# Side-chain changes in a nanobody designed against a Rhizobium toxin

A tryptophan on a helix, with leucines and an arginine nearby, marks the site studied here on a type II toxin-antitoxin system RelE/ParE family toxin from an unclassified Rhizobium. All structures and binding outcomes below are predicted, and none is measured.

Target sequence, possibly a single domain: MPDVVLSPKAEDDLREIWLSIAVHNEAAADKLILRLFAKMKLASDHPHIGPQKAELGEKTRFLTVGDYIILYEPRDDEIFVASIVYGGRDVQNRL

Starting nanobody (VHH): QVQLVESGGGLVQAGDSLRLSCAASGRLNIVFRLGWFRQAPGKERERVASILSFVDLTDYADSVKGRFTISRDNAKRTLYLQMNTLKPEDTAVYYCAAESYTRQYYWGQGTQVTVSS

Computed backbone of the complex, before any changes:
Amino acid sequence: MPDVVLSPKAEDDLREIWLSIAVHNEAAADKLILRLFAKMKLASDHPHIGPQKAELGEKTRFLTVGDYIILYEPRDDEIFVASIVYGGRDVQNRL
Amino acid sequence: QVQLVESGGGLVQAGDSLRLSCAASGRLNIVFRLGWFRQAPGKERERVASILSFVDLTDYADSVKGRFTISRDNAKRTLYLQMNTLKPEDTAVYYCAAESYTRQYYWGQGTQVTVSS
């Protein structure tokens, strides 16, 4: 997806997410990754759709998919995805 | 929207090696997974090996583990299948395939691999 740019951290996050689920269910791991990419693609079309989280960076915004949080920033023709984190109750409930 | 062209098939002896290539073109940014399938006469097409496009994670059918290696060169937009220690049971038409982020499949036309005893 040329409109979605993943940081090295975000690539590692996606790998870890897929692996953690795939040991039990590869189809479920695939489905989650596809849902994450669908949300990132939506944000590339509507860069300000995610709420701001300025504490993490001047332009930082976030998206949620289930218990996962995608941290990204809008850019001219794309979004930059900084990380994808599994939310704990403390972090997830505030976001 | 994705075109795939295989090459490198042929007739070899049991125990030989072959390297298949797949040239990919078109909208490659929509590709979620790349892989190789094969179909022997009278059998259903089966997955041989796959690689996730976003993180280079590989997976193999049990029948080829330790003998076959999937890899790719992003600069050349080429997917490879290195097939070592070939057996007559590996005789099949080998297909390069791409699965998009919308679960659409794109297929090459296939390349014949024949392994004689």
């Amino acid at each position: 997806m040329p409109d979605v740019v993943l940081s090295p951290k975000a690539e590692d996050d996606l790998r870890e997410i897929w692996l953690s689920i795939a040991v039990h269910n590869e189809a479920a791991a695939d489905k989650l990754i596809l849902r994450l990419f669908a949300k990132m693609k939506l944000a590339s079309d509507h860069p300000h759709i995610g709420p701001q989280k300025a504490e993490l960076g001047e332009k930082t915004r976030f998206l949620t998919v289930g218990d996962y949080i995608i941290l990204y920033e809008p850019r001219d023709d794309e979004i930059f995805v900084a990380s994808i984190v599994y939310g704990g109750r403390d972090v997830q409930n505030r976001l | 929207q994705v075109q795939l062209v295989e090459s490198g098939g042929g007739l070899v002896q049991a125990g030989d090696s072959l390297r298949l290539s797949c040239a990919a073109s078109g909208r490659l940014n929509i590709v979620f997974r790349l892989g190789w399938f094969r179909q022997a006469p009278g059998k259903e097409r089966e997955r041989v090996a796959s690689i996730l496009s976003f993180v280079d994670l590989t997976d193999y059918a049990d029948s080829v583990k330790g003998r076959f290696t999937i890899s790719r060169d992003n600069a050349k937009r080429t997917l490879y299948l290195q097939m070592n220690t070939l057996k007559p049971e590996d005789t099949a038409v080998y297909y390069c395939a791409a699965e998009s982020y919308t679960r659409q499949y794109y297929w090459g036309q296939g390349t014949q691999v024949t392994v004689s005893s």

Numbering is sequential along each chain. All substitutions are in the binder, and each mutant is compared with the template, the best design so far.

## 1. p.Leu52Arg/p.Leu57Ser

Both CDR2 leucines rest on target Trp18, and Leu57 also touches target Leu19. The change decreases predicted affinity, so the template stands. No reliable pose emerges. Polar replacements may cover this nonpolar patch poorly, although their effects cannot be separated.

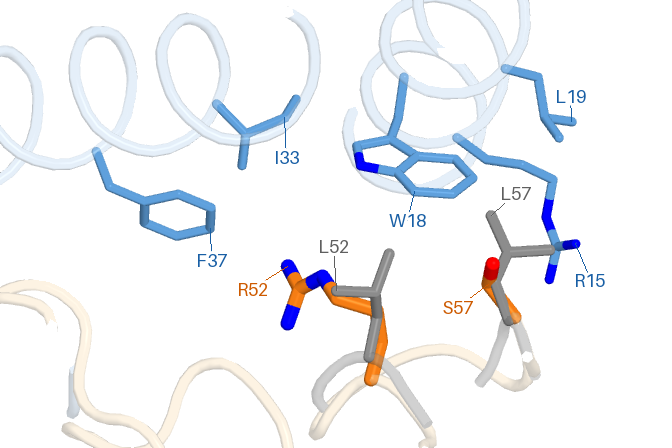
The p.Leu52Arg/p.Leu57Ser mutant is overlaid on the earlier pose near target Trp18 and Leu19, with old side chains gray, new ones orange and target residues blue. In every panel, a dashed line is a polar contact in that particular model; the description keeps to bonds found in a majority of the models.

## 2. p.Ile30Leu/p.Ser53Thr

Neither Ile30 in CDR1 nor Ser53 in CDR2 touches the target consistently. With this pair, the binder ends up binding far better in the model and becomes the template. The pose shifts, but neither new residue makes a steady contact, leaving the gain unexplained.

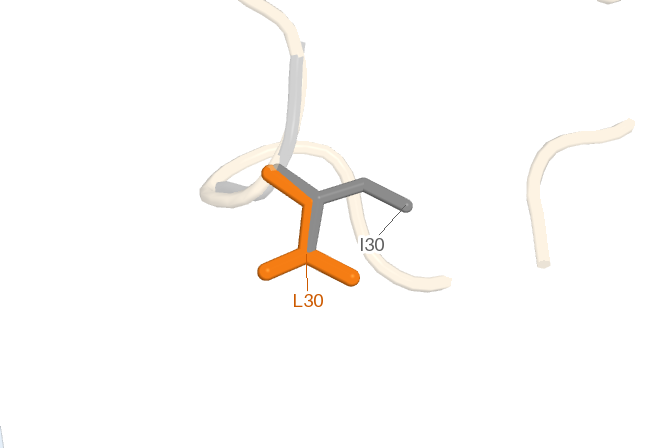
The p.Ile30Leu substitution is shown, with no target residue close enough to draw.

## 3. p.Asn29Ser/p.Leu52Lys/p.Ser100Asp

In the template, Leu52 lies against target Trp18, while Asn29 and CDR3 Ser100 lack steady contacts. This mutant's predicted affinity is far higher, and it becomes the template.

The pose shifts again. Ser29 hydrogen-bonds to target Asp3 and the Val4 backbone, and packs against Val4. Lys52 forms salt bridges with target Glu26 and Asp30, while Asp100 grazes target Leu34. Binder Arg27 gains contacts at the target's N-terminus, and binder Phe54 leaves target Phe37. Strand hydrogen bonds and complementary charge plausibly both help, but no substitution is isolated.

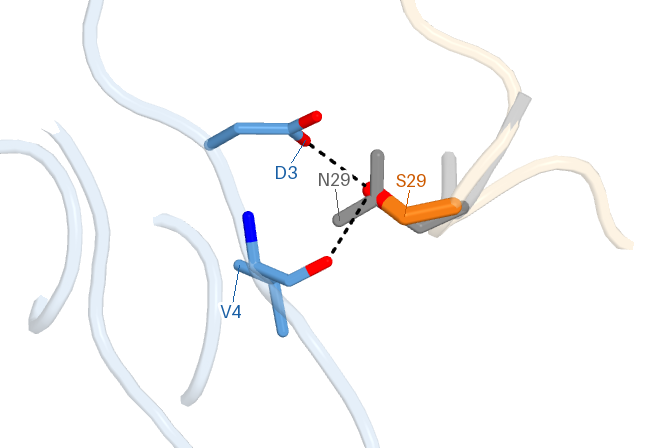
The p.Asn29Ser substitution is shown beside target Asp3 and Val4, with the old binder overlaid on the new pose.

## 4. p.Ser29Asp/p.Asp100Ser

Ser29 bonds to the target strand at Asp3 and Val4, and Asp100 brushes target Leu34. The change sharply decreases predicted affinity. Neither replacement holds a contact, and binder Arg27 loses the target's N-terminus. A carboxylate at position 29 may be repelled by target Asp3, though the reversion at 100 could contribute.

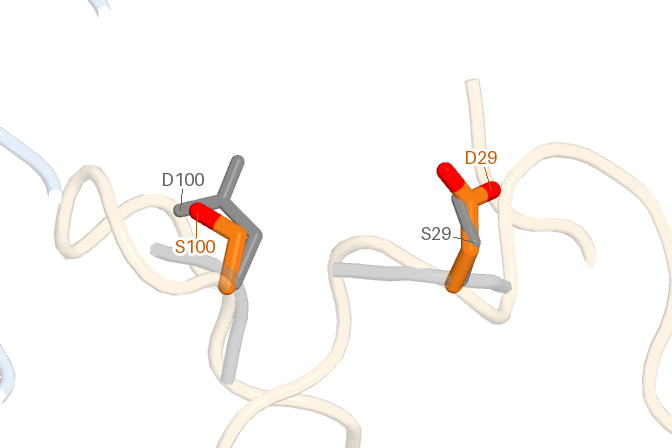
The p.Ser29Asp/p.Asp100Ser pair is shown with the old binder overlaid on the new pose and no target residue within drawing range.

## 5. p.Leu30Pro/p.Phe32Ile

Leu30 now sits among target Val4, Phe37, Met40 and Lys41, while Phe32 covers target Asp30, Ile33, Leu34 and Phe37. Here the binder is predicted to end up binding far worse. Pro30 retains only target Phe37, Ile32 keeps target Leu34 and Phe37, and binder Ser29 loses its hydrogen bonds. Proline probably underfills the hydrophobic site and may distort CDR1.

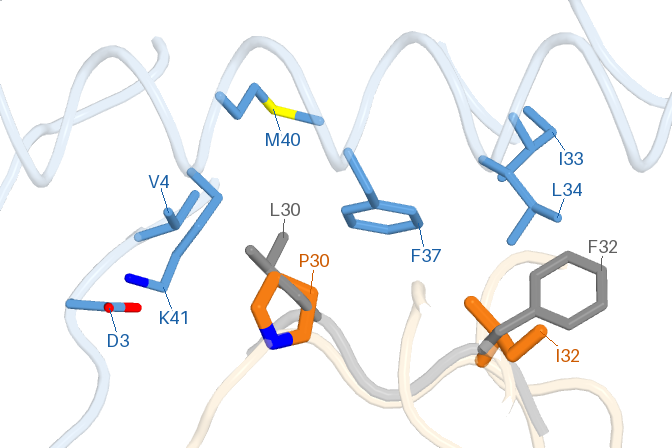
The p.Leu30Pro/p.Phe32Ile pair is shown near target Val4, Ile33, Leu34, Phe37 and Met40.

## 6. p.Leu30Ile/p.Tyr101Trp

Leu30 and CDR3 Tyr101 share target Phe37 and Lys41, and Tyr101 also meets target Ala38. The mutant's computed affinity is far lower, and its pose is uncertain. Isoleucine branches closer to the backbone and tryptophan is bulkier, so either could spoil the fit.

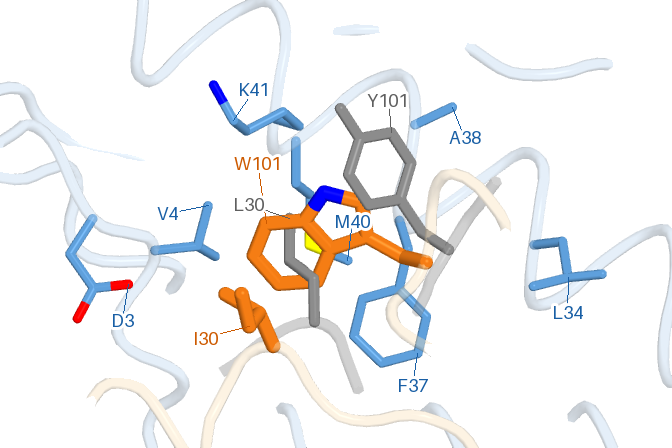
The p.Leu30Ile/p.Tyr101Trp pair is shown around target Phe37, Ala38 and Lys41.

## 7. p.Arg27Lys/p.Leu30Trp/p.Phe54Ile

Arg27 touches target Met1 and bonds to the Pro2 backbone, close to the like-charged Lys41. Leu30 occupies its hydrophobic site, and Phe54 contacts target Trp18 and Ile33. Together, the changes greatly decrease predicted affinity.

Lys27 keeps the backbone bond, and Ile54 adds target Leu14 and Arg15. Trp30 bonds to target Asp3 but misses Met40, while binder Ser29 loses the strand. The large indole may displace Ser29, a loss the added contacts apparently cannot offset.

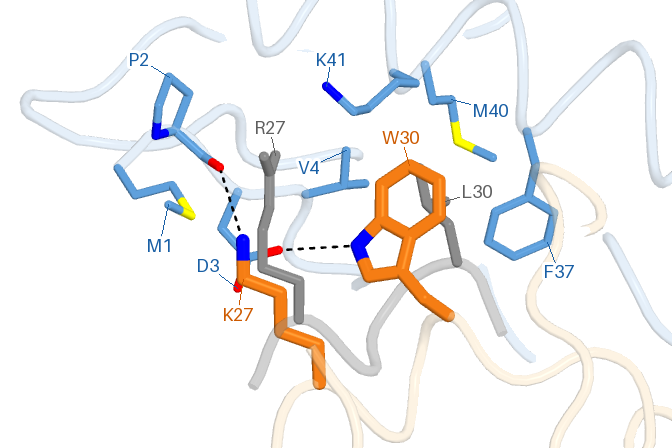
The p.Arg27Lys/p.Leu30Trp substitutions are shown near target Pro2, Asp3, Val4 and Phe37.

## 8. p.Ser29Arg/p.Arg103Phe

Ser29 engages target Asp3 and Val4, and CDR3 Arg103 leans on target Leu34. The binder ends up binding far worse in the prediction, with no dependable pose. Arginine may be too long for serine's place despite complementing target Asp3 in charge, but Phe103 could also be responsible.

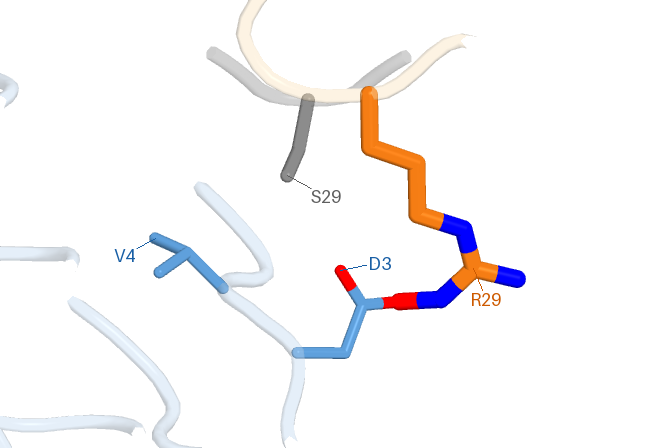
The p.Ser29Arg substitution is shown beside target Asp3 and Val4.

## 9. p.Arg27Val/p.Lys52Arg

Arg27 contacts target Met1 and Pro2, and Lys52 pairs with target Glu26 and Asp30. This mutant's modelled affinity is about the same, and the template is retained. Val27 keeps only target Met1, while Arg52 preserves the salt bridges. Either cation thus appears workable at 52, which shifts suspicion in mutant 1 toward Ser57, albeit in a different pose.

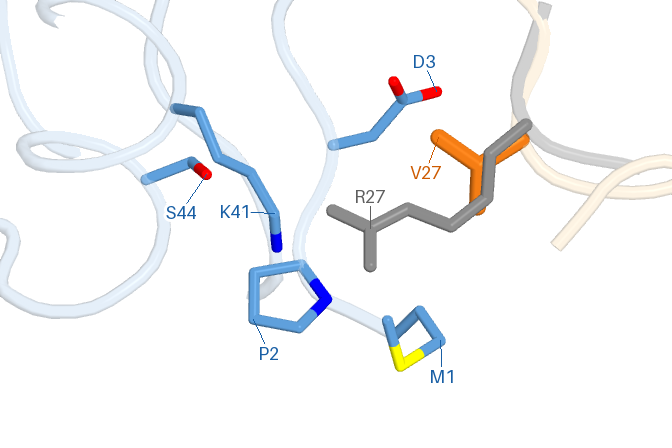
The p.Arg27Val substitution is shown near target Met1, Pro2 and Lys41.

## 10. p.Arg27Ile/p.Phe32Val

Arg27 lies at the target's N-terminus, and Phe32 spans the target helix from Asp30 to Phe37. The change does not appreciably alter predicted affinity and is not kept. Ile27 touches target Met1, and Val32 holds target Leu34 and Phe37. Binder Leu30 loses target Phe37 and Met40, and binder Arg33 loses its salt bridge to target Asp30. The contacts do not explain why these losses are tolerated.

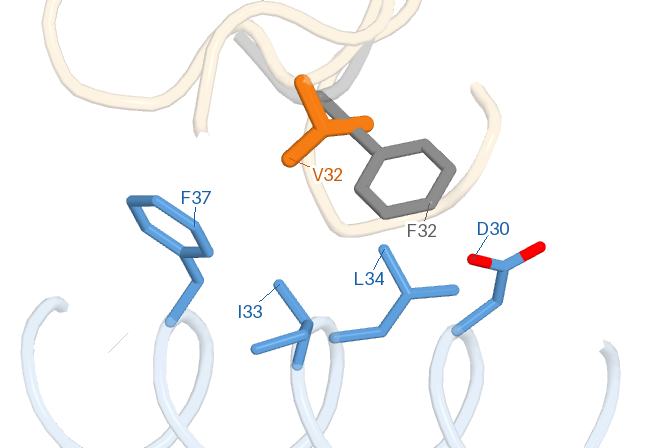
The p.Phe32Val substitution is shown against target Asp30, Ile33, Leu34 and Phe37.

## 11. p.Val31Ile/p.Leu34Met

In CDR1, Val31 skims target Phe37, and the binder's own Leu34 has no steady partner on the target. The binder is expected to bind about as well as before, so the template stays. Ile31 remains marginal and Met34 makes no steady contact, consistent with conservative changes outside the core interface.

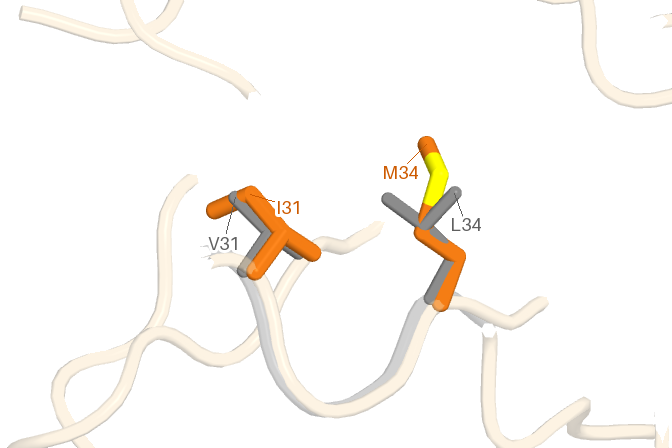
The p.Val31Ile/p.Leu34Met pair is shown, with no target residue near enough to include.

## 12. p.Phe32Ile/p.Leu57Thr

Phe32 covers the target helix around Ile33 and Leu34, while Leu57 rests on target Trp18. The mutant's predicted affinity is far lower. Ile32 keeps target Leu34 and Phe37, binder Leu30 loses target Phe37 and Met40, and Thr57 scarcely reaches target Trp18. Because mutant 10 tolerates similar CDR1 losses, reduced cover of the tryptophan is the likelier cause.

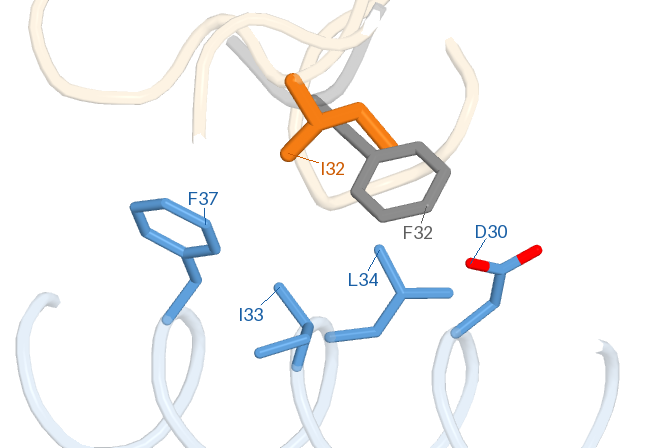
The p.Phe32Ile substitution is shown against target Ile33, Leu34 and Phe37.

## 13. p.Leu30Gln/p.Asp100Val

Leu30 nestles between target Val4, Phe37, Met40 and Lys41, whereas Asp100 only brushes target Leu34. The change strongly decreases computed affinity. Neither new residue makes a steady contact, and binder Phe32 loses target Ile33 and Phe37. A polar amide probably suits the hydrophobic site poorly, though Val100 is not cleared.

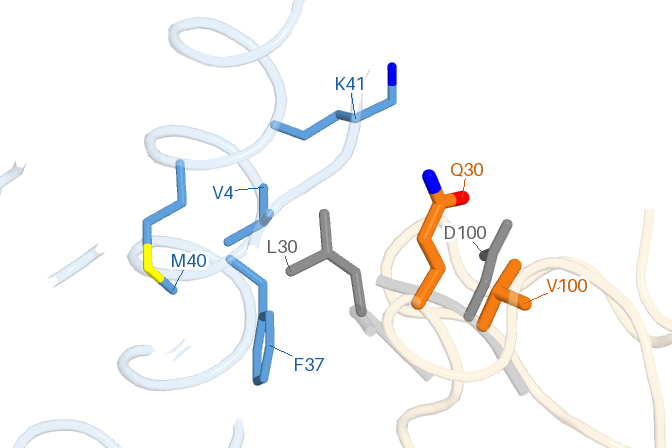
The p.Leu30Gln/p.Asp100Val pair is shown with target Val4, Phe37, Met40 and Lys41.

## 14. p.Arg27Lys/p.Lys52Phe

Arg27 meets target Met1 and Pro2, and Lys52 bridges target Glu26 and Asp30. The binder ends up binding far worse in the model, which finds no credible pose. Phenylalanine cannot pair with carboxylates, a plausible cause, although Lys27 has not been tested alone.

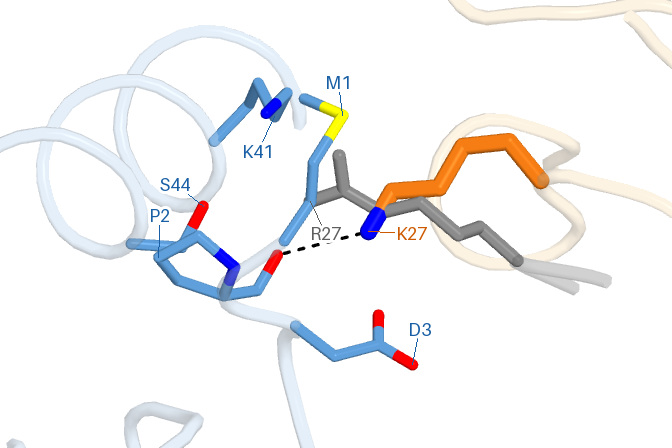
The p.Arg27Lys substitution is shown near target Met1, Pro2 and Asp3.

## 15. p.Leu30Arg/p.Phe54Tyr

Leu30 packs beside target Phe37 and Lys41, and Phe54 lies on target Trp18 and Ile33. This mutant's expected affinity is far lower, and its placement is unresolved. Arg30 would bring positive charge into a nonpolar site next to target Lys41, while Tyr54 adds a hydroxyl that may be hard to accommodate.

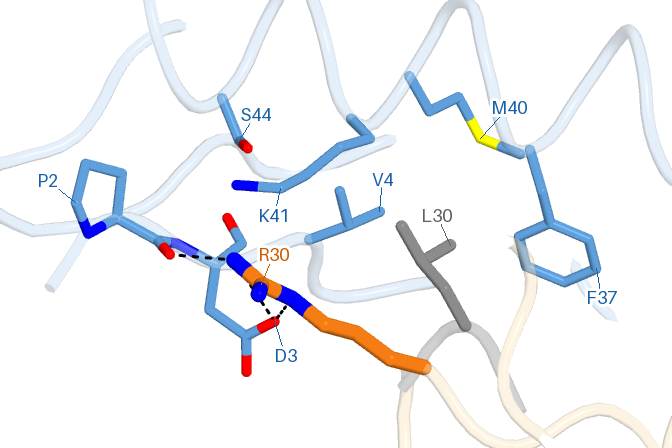
The p.Leu30Arg substitution is shown among target Val4, Phe37, Met40 and Lys41.

## 16. p.Leu30Tyr/p.Lys52His

Leu30 fills the site around target Val4 and Met40, and Lys52 pairs with target Glu26 and Asp30. The change greatly decreases predicted affinity and leaves no trustworthy pose. Tyrosine may be too bulky, and the shorter, mostly neutral histidine is unlikely to sustain the salt bridges.

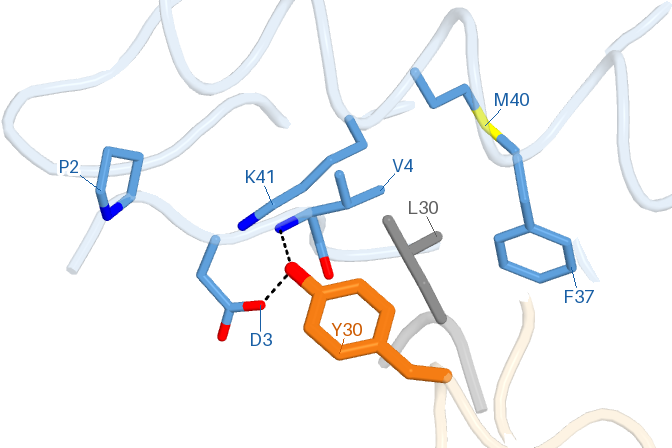
The p.Leu30Tyr substitution is shown near target Val4, Phe37 and Met40.

## 17. p.Val31Ile/p.Val55Ile

Val31 grazes target Phe37, and CDR2 Val55 contacts target Arg15 and Trp18. With this pair, the binder is predicted to end up binding better, and it becomes the template. Ile31 stays marginal, while Ile55 extends to target Leu19. Binder Ser29 loses its bond to the target Val4 backbone. Since Ile31 also appears in the neutral mutant 11, extra nonpolar packing at 55 is the likelier source of the gain.

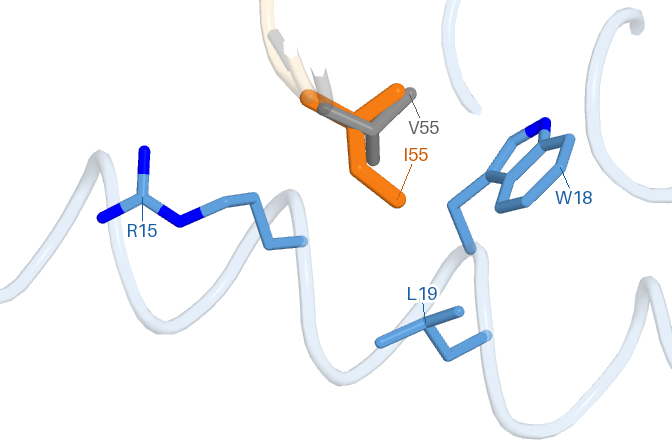
The p.Val55Ile substitution is shown against target Arg15, Trp18 and Leu19.

## The best design and what the target favors

Mutant 17 is the best overall, with a confidently modelled interface and far better predicted binding than the starting nanobody. It carries p.Asn29Ser/p.Ile30Leu/p.Val31Ile/p.Leu52Lys/p.Ser53Thr/p.Val55Ile/p.Ser100Asp.

Final sequence: QVQLVESGGGLVQAGDSLRLSCAASGRLSLIFRLGWFRQAPGKERERVASIKTFIDLTDYADSVKGRFTISRDNAKRTLYLQMNTLKPEDTAVYYCAAEDYTRQYYWGQGTQVTVSS

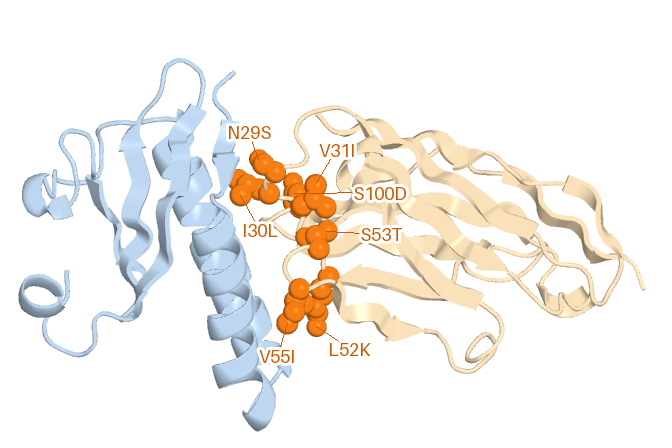
The final complex is shown with the target pale blue, the binder pale orange and side chains that differ from the start as orange spheres.

Although every mutant combines substitutions, consistent preferences emerge. In CDR1, the predictions favor a small hydrogen-bonding serine at binder position 29 beside target Asp3, and leucine at 30 among target Val4, Phe37, Met40 and Lys41. In CDR2, they favor lysine or arginine at 52 for target Glu26 and Asp30, with hydrophobic Phe54, Ile55 and Leu57 around target Trp18. Binder Phe32 and Tyr101 also cover target Phe37, while binder positions 27 and 31 appear more permissive.

The predictions disfavor charge at binder position 29, every tested replacement of Leu30, loss of the cation at 52 in this pose, and small polar side chains at 57.